# An antibody Fv against a Treponema FlbD family protein

The surface this binder covers is an acidic strand and a neighbouring helix that mixes hydrophobic and charged side chains. It belongs to a flagellar FlbD family protein from Treponema, and the sequence shown may be just one domain of it.

Target sequence: MIEVMRLDGKKYWVNPHMIESMEETPDLTLTMLSGKKLIIRNSPAELIEKIISYRRNLEINSQEVL

Starting Fv: VH: QVQLVQSGAEVKKPGSSVKVSCKASGGILSSYDISWVRQAPGQGLEWMGWINPYSGETNYAQKFQGRVIITADESSNTAYMELNSLKSEDTAVYYCAKDRVDLYLVVGLFPIHIIDIWGQGTMVTVSS VL: DIVLTQTPLSLPVSLGDQASISCRSSQSLEVFNGITVLHWYLQKPGQSPKLLIYKVSERASGVPDRFSGSGSGTDFTLKISRVEAEDLGVYFCSQSNQDLPTTFGAGTKLELK

Numbering runs sequentially along each chain rather than by an antibody scheme. At the start, heavy-chain CDR-H3 lies along the target's Glu20–Glu24 strand, while CDR-H1 and CDR-H2 meet the helix around Ala45. None of these binders has been made or tested, and all structures and outcomes are computed. Each variant is built on and compared with the incumbent, the best design so far.

## 1. Heavy-chain R100K

Predicted affinity following R100K turns out much lower. Arg100, in CDR-H3, rests against target Glu24 and hydrogen-bonds to its backbone. With lysine, the complex cannot be placed reliably. The charge is kept, so arginine's reach and broad hydrogen-bonding guanidinium group probably matter. The starting design remains the incumbent.

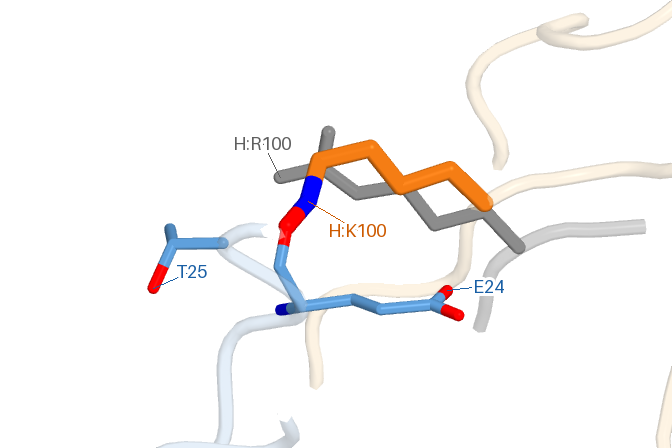
Heavy-chain R100K near target Glu24 and Thr25, with the old side chain gray, the new one orange and target residues blue. These views use one predicted model apiece and draw its polar contacts as dashes; only those that persist from model to model count as bonds in the text.

## 2. Light-chain V37P

With V37P, the modelled hold on the target tightens. Neither valine nor proline at this CDR-L1 position keeps steady contact with the target. Elsewhere, heavy-chain Tyr32 gains packing and a hydrogen bond with target Glu24, while heavy-chain Leu105 stops packing against target Glu20. Proline restricts the backbone and may shift adjacent loops, but the contacts show no direct cause. V37P is carried forward.

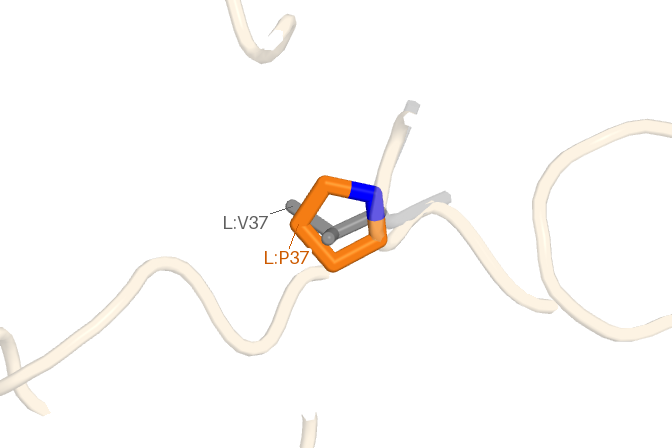
Light-chain V37P, with no target residue close enough to be drawn.

## 3. Heavy-chain Y104D

Following Y104D, predicted binding is greatly reduced. Tyr104, in CDR-H3, lies against target Ser21 and Glu23 and hydrogen-bonds to Glu23. The aspartate variant yields no trustworthy binding mode. Losing the ring and its hydroxyl is the likely cost, perhaps compounded by a new negative charge beside an acidic strand. Tyr104 stays.

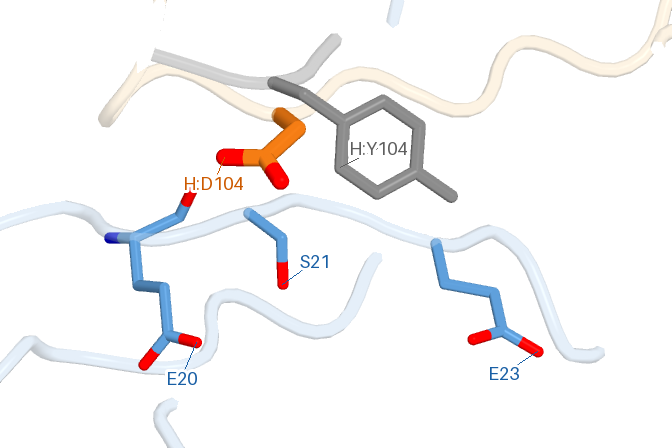
Heavy-chain Y104D near target Glu20, Ser21 and Glu23.

## 4. Heavy-chain S55F

The S55F variant is expected to bind far less tightly than the incumbent. Ser55, in CDR-H2, sits against Glu49 on the target helix, and so does phenylalanine. Heavy-chain Leu105 regains its packing with target Glu20, but heavy-chain Tyr32 loses packing with target Glu24, and heavy-chain Gly108 loses a backbone hydrogen bond to target Arg55. A bulky nonpolar ring may suit the carboxylate poorly and nudge the Fv out of position. Ser55 is kept.

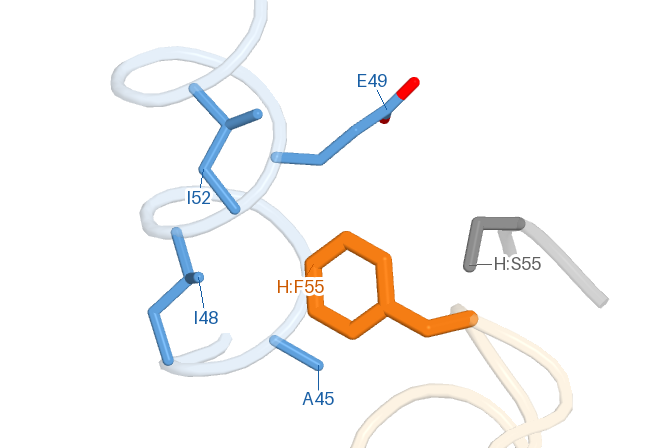
Heavy-chain S55F near target Ala45, Ile48, Glu49 and Ile52.

## 5. Light-chain K55N

The K55N variant binds much worse in the prediction. Lys55, in CDR-L2, forms a salt bridge with target Glu23. Asparagine is shorter and neutral, and with it the position of the Fv becomes uncertain. The positive charge may be especially useful here because heavy-chain Asp102 also lies close to Glu23. The incumbent stands.

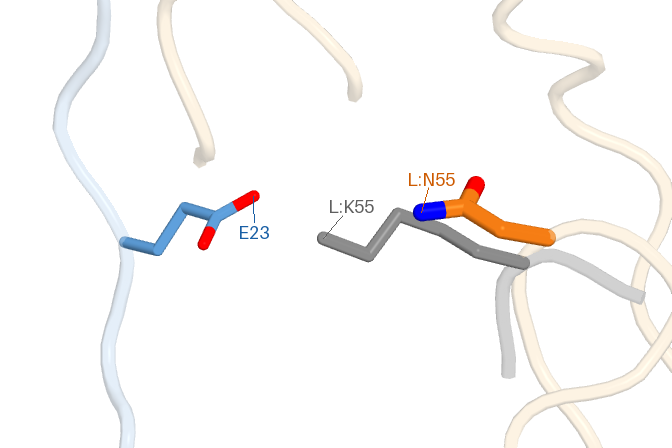
Light-chain K55N near target Glu23.

## 6. Heavy-chain L103A

Computed affinity following L103A comes out much lower. Leu103, in CDR-H3, pairs its backbone with target Met22 and rests its side chain on target Ile51. Alanine keeps the backbone hydrogen bond and touches Met22, but no longer reaches Ile51. Heavy-chain Ser31 also loses its backbone bond to target Ala45, and heavy-chain Tyr32 lets go of target Glu24. Strand pairing apparently needs the support of a larger hydrophobic side chain. Leu103 stays.

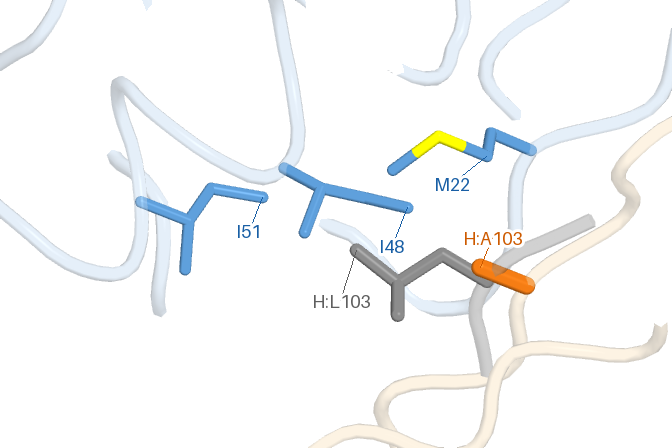
Heavy-chain L103A near target Met22, Ile48 and Ile51.

## 7. Heavy-chain Y104T

With Y104T, the predicted hold on the target loosens sharply. Threonine replaces the ring that covers target Ser21 and Glu23, and no dependable pose emerges. It is neutral and has a hydroxyl, yet fares as badly as aspartate. The common problem therefore seems to be the loss of tyrosine's surface and reach. The change is dropped.

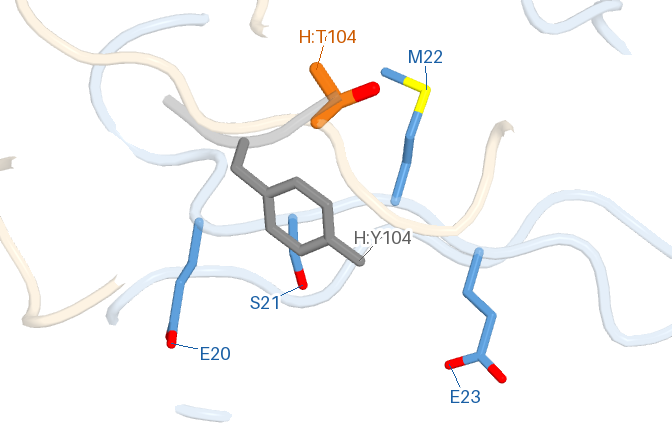
Heavy-chain Y104T near target Glu20, Ser21, Met22 and Glu23.

## 8. Heavy-chain L105A

Following L105A, modelled binding falls steeply. In the incumbent, CDR-H3 Leu105 nestles against target Ile19 and Ile51, and its backbone hydrogen-bonds to target Glu20 and Arg55. Alanine retains only the Glu20 bond. Heavy-chain Arg100, Val106 and Gly108 lose contacts too, despite some gains at the helix. Leucine probably anchors the loop by filling a hydrophobic space between strand and helix, and it is retained.

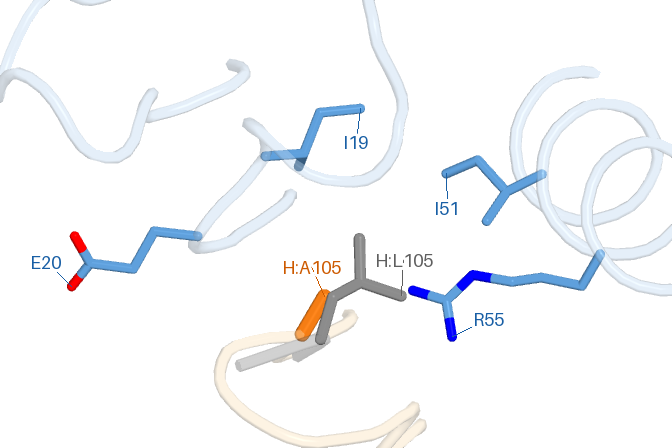
Heavy-chain L105A near target Ile19, Glu20, Ile51 and Arg55.

## 9. Heavy-chain Y54V

The Y54V variant is predicted to bind far less tightly than the incumbent. Tyr54, in CDR-H2, lies across target Glu46 and Glu49. With valine, the model finds no convincing arrangement of the complex. A short, branched side chain presumably cannot span these glutamates as a flat ring does. Tyr54 remains.

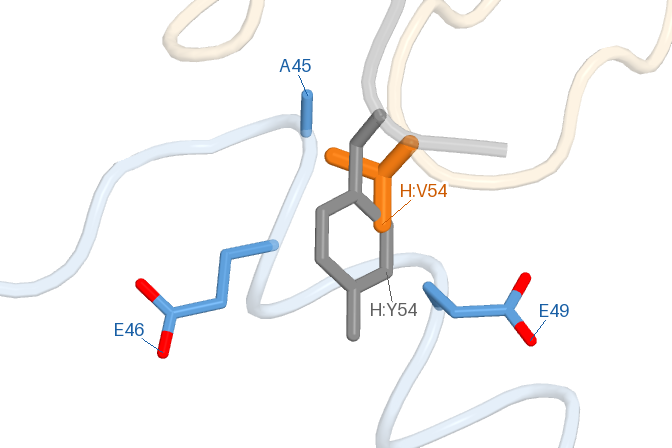
Heavy-chain Y54V near target Ala45, Glu46 and Glu49.

## 10. Heavy-chain R100W

The R100W variant is computed to bind much worse. Tryptophan replaces the arginine that lies against target Glu24 and bonds to its backbone, and the docking again becomes unreliable. Neither lysine's charge nor tryptophan's bulk is enough, which suggests a need for arginine's combination of shape, charge and hydrogen-bond donors. The incumbent is unchanged.

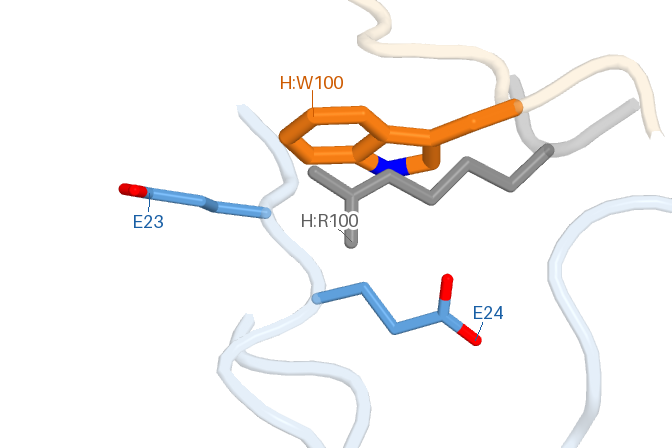
Heavy-chain R100W near target Glu23 and Glu24.

## 11. Heavy-chain D33F

Predicted affinity following D33F turns out higher. Asp33, in CDR-H1, has no lasting contact with the target, whereas phenylalanine settles against target Ala45 and Ile48. Heavy-chain Tyr54 also picks up Ala45, although heavy-chain Tyr32 gives up its contacts with target Glu24. The gain plausibly comes from covering a hydrophobic patch of the helix with a ring in place of a charge. D33F joins light-chain V37P in the incumbent.

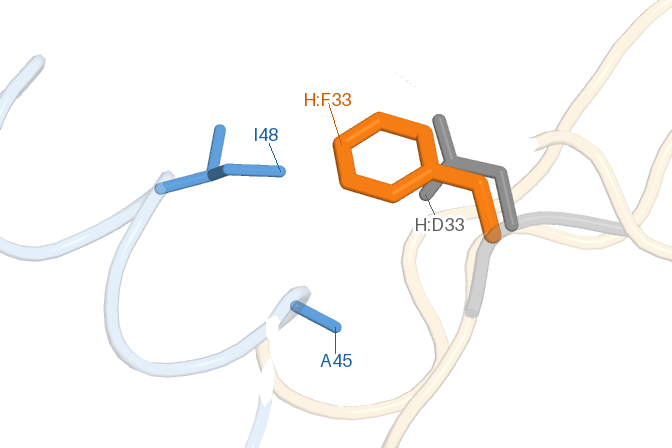
Heavy-chain D33F near target Ala45 and Ile48.

## 12. Light-chain V31I

With V31I, the modelled hold on the target is essentially unchanged. Neither side chain at this CDR-L1 position touches the target consistently, so the extra carbon appears to have nothing to engage. The change is not carried forward.

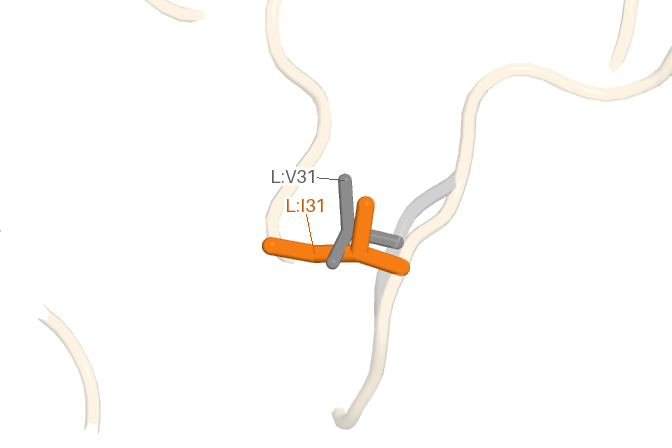
Light-chain V31I, with no target residue near enough to appear.

## 13. Heavy-chain R100Y

Following R100Y, predicted binding is greatly reduced. Tyrosine still lies against target Glu24, but lacks arginine's hydrogen bond to its backbone. The salt bridge from heavy-chain Lys98 to Glu24 disappears, as does the bond from heavy-chain Gly108 to target Arg55. New packing elsewhere does not compensate. Together with the lysine and tryptophan results, this points to a site suited specifically to arginine. Arg100 stays.

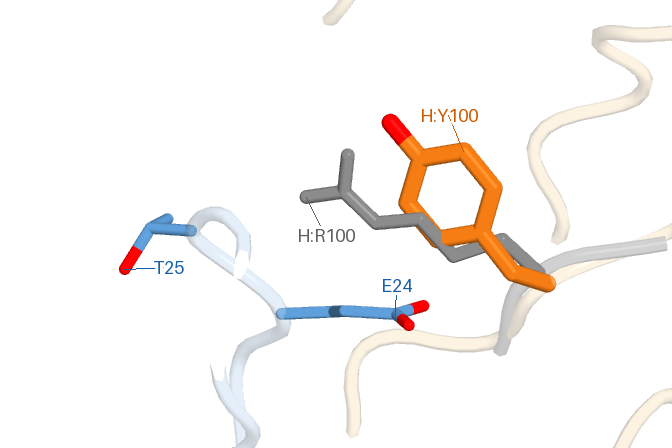
Heavy-chain R100Y near target Glu24 and Thr25.

## 14. Heavy-chain D102T

The D102T variant is expected to bind less tightly than the incumbent. Asp102, in CDR-H3, sits against the like-charged target Glu23 and hydrogen-bonds to the backbone of target Glu24. Threonine removes the charge conflict and still touches Glu23, but the hydrogen bond is gone. Heavy-chain Tyr104 also loses its packing and hydrogen bond with Glu23. Aspartate's role in organizing these contacts seems to outweigh any repulsion, and it is kept.

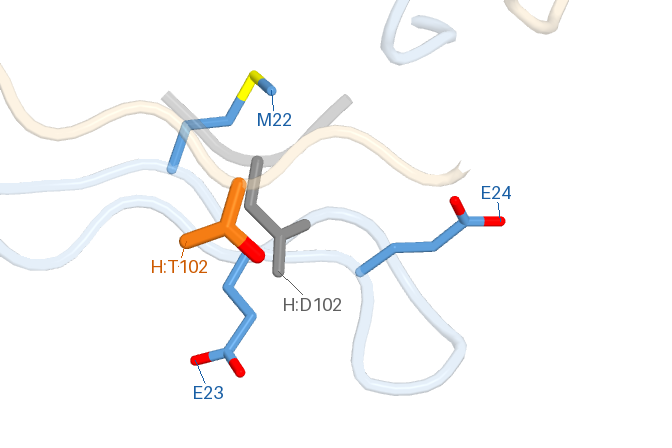
Heavy-chain D102T near target Met22, Glu23 and Glu24.

## 15. Heavy-chain V106T

The V106T variant binds about the same in the model. Val106, in CDR-H3, leans on target Glu20, while the similarly shaped threonine only grazes it. This contact probably contributes little, and the hydroxyl brings no evident benefit. The incumbent keeps valine.

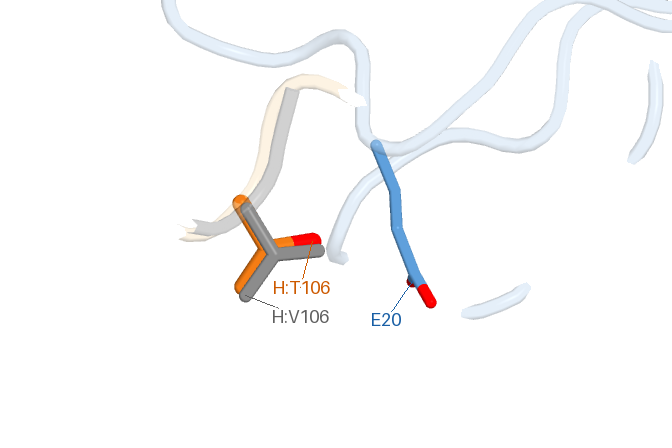
Heavy-chain V106T near target Glu20.

## 16. Heavy-chain L103A

Computed affinity following L103A, now on the incumbent containing heavy-chain Phe33, turns out lower. Alanine again keeps the backbone bond to target Met22 and trades packing on target Ile51 for Met22. This time heavy-chain Leu109 reaches Ile51, and heavy-chain Ser31 keeps its bond to target Ala45, which may explain the milder penalty. Leucine is preferred in both backgrounds and stays.

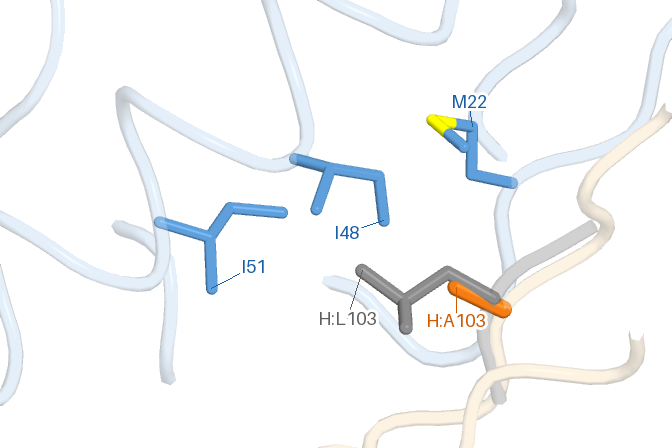
Heavy-chain L103A beside target Met22, Ile48 and Ile51.

## 17. Heavy-chain N52Y

With N52Y, the predicted hold on the target loosens greatly. In the incumbent, CDR-H2 Asn52 hydrogen-bonds to the backbone of target Ala45. Tyrosine does so too and adds packing against target Ala45 and Leu66, but heavy-chain Phe33 loses its contact with Ala45 and Ile48. The new ring likely crowds Phe33 off its patch, costing more than it adds. Asn52 remains.

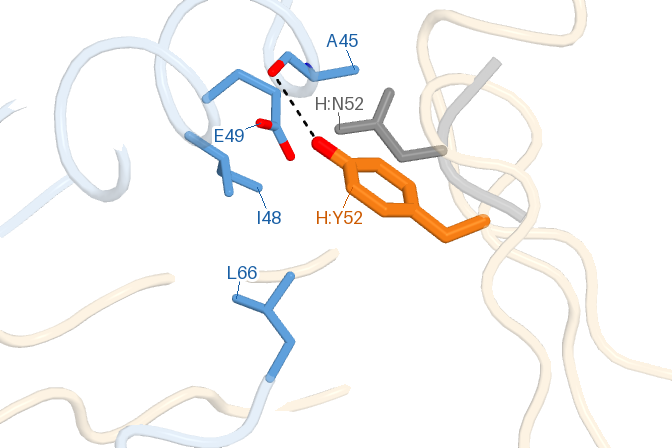
Heavy-chain N52Y near target Ala45, Ile48, Glu49 and Leu66.

## 18. Light-chain Q98R

Following Q98R, predicted binding is enhanced. Neither glutamine nor arginine at this CDR-L3 position holds a steady contact with the target. The gains are at the target's C-terminal tail, where heavy-chain Phe33 and Trp50 now meet Leu66 and heavy-chain Leu109 meets Glu64. Heavy-chain Gly108 loses its bond to target Arg55. Added positive charge might help draw in the acidic tail, though the contacts do not establish this. Q98R is carried forward.

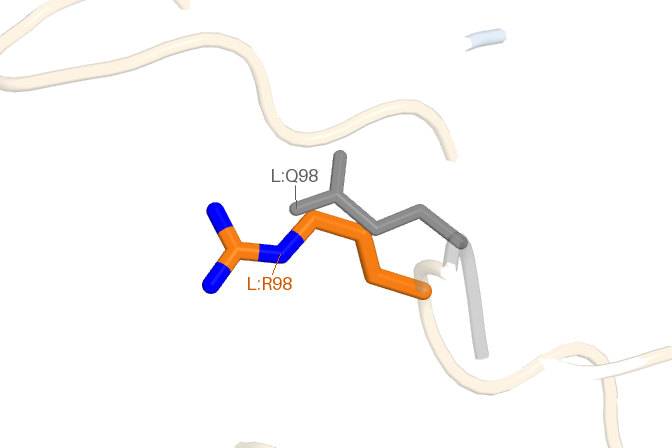
Light-chain Q98R, with no target residue within drawing range.

## The final design

The best design combines heavy-chain D33F with light-chain V37P/Q98R. It is predicted to bind far better than the starting Fv, and its interface is modelled with confidence.

Final Fv: VH: QVQLVQSGAEVKKPGSSVKVSCKASGGILSSYFISWVRQAPGQGLEWMGWINPYSGETNYAQKFQGRVIITADESSNTAYMELNSLKSEDTAVYYCAKDRVDLYLVVGLFPIHIIDIWGQGTMVTVSS VL: DIVLTQTPLSLPVSLGDQASISCRSSQSLEVFNGITPLHWYLQKPGQSPKLLIYKVSERASGVPDRFSGSGSGTDFTLKISRVEAEDLGVYFCSQSNRDLPTTFGAGTKLELK

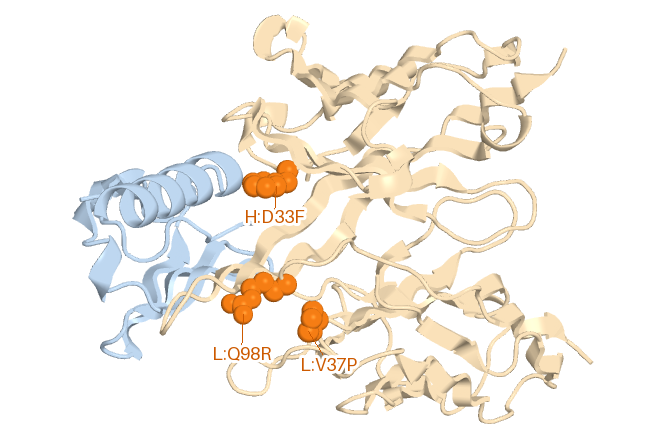
The whole final complex, with the target pale blue, the binder pale orange and side chains that differ from the start as orange spheres.

## What this target wants

Along the target's acidic strand, the predictions favor backbone pairing supported by specific polar side chains. Heavy-chain Arg100 and Asp102 bond to the backbone of target Glu24, heavy-chain Tyr104 covers target Ser21 and Glu23, and light-chain Lys55 supplies a counter-charge for Glu23. Heavy-chain Leu103 and Leu105 pair with the backbone of target Met22 and Glu20, and need hydrophobic bulk to reach target Ile51 and, for Leu105, Ile19.

On the helix, they favor an aromatic ring at heavy-chain 33 over target Ala45 and Ile48, and tyrosine at heavy-chain 54 across target Glu46 and Glu49, with small polar residues at heavy-chain 52 and 55. Light-chain Pro37 and Arg98 appear to help indirectly, while light-chain 31 and heavy-chain 106 tolerate the conservative changes tried.

The predictions argue against shortening the leucine and tyrosine anchors, replacing heavy-chain Arg100 even with lysine, neutralizing light-chain Lys55, or adding rings at heavy-chain 52 and 55. They also caution against removing heavy-chain Asp102 merely because it sits near a like charge.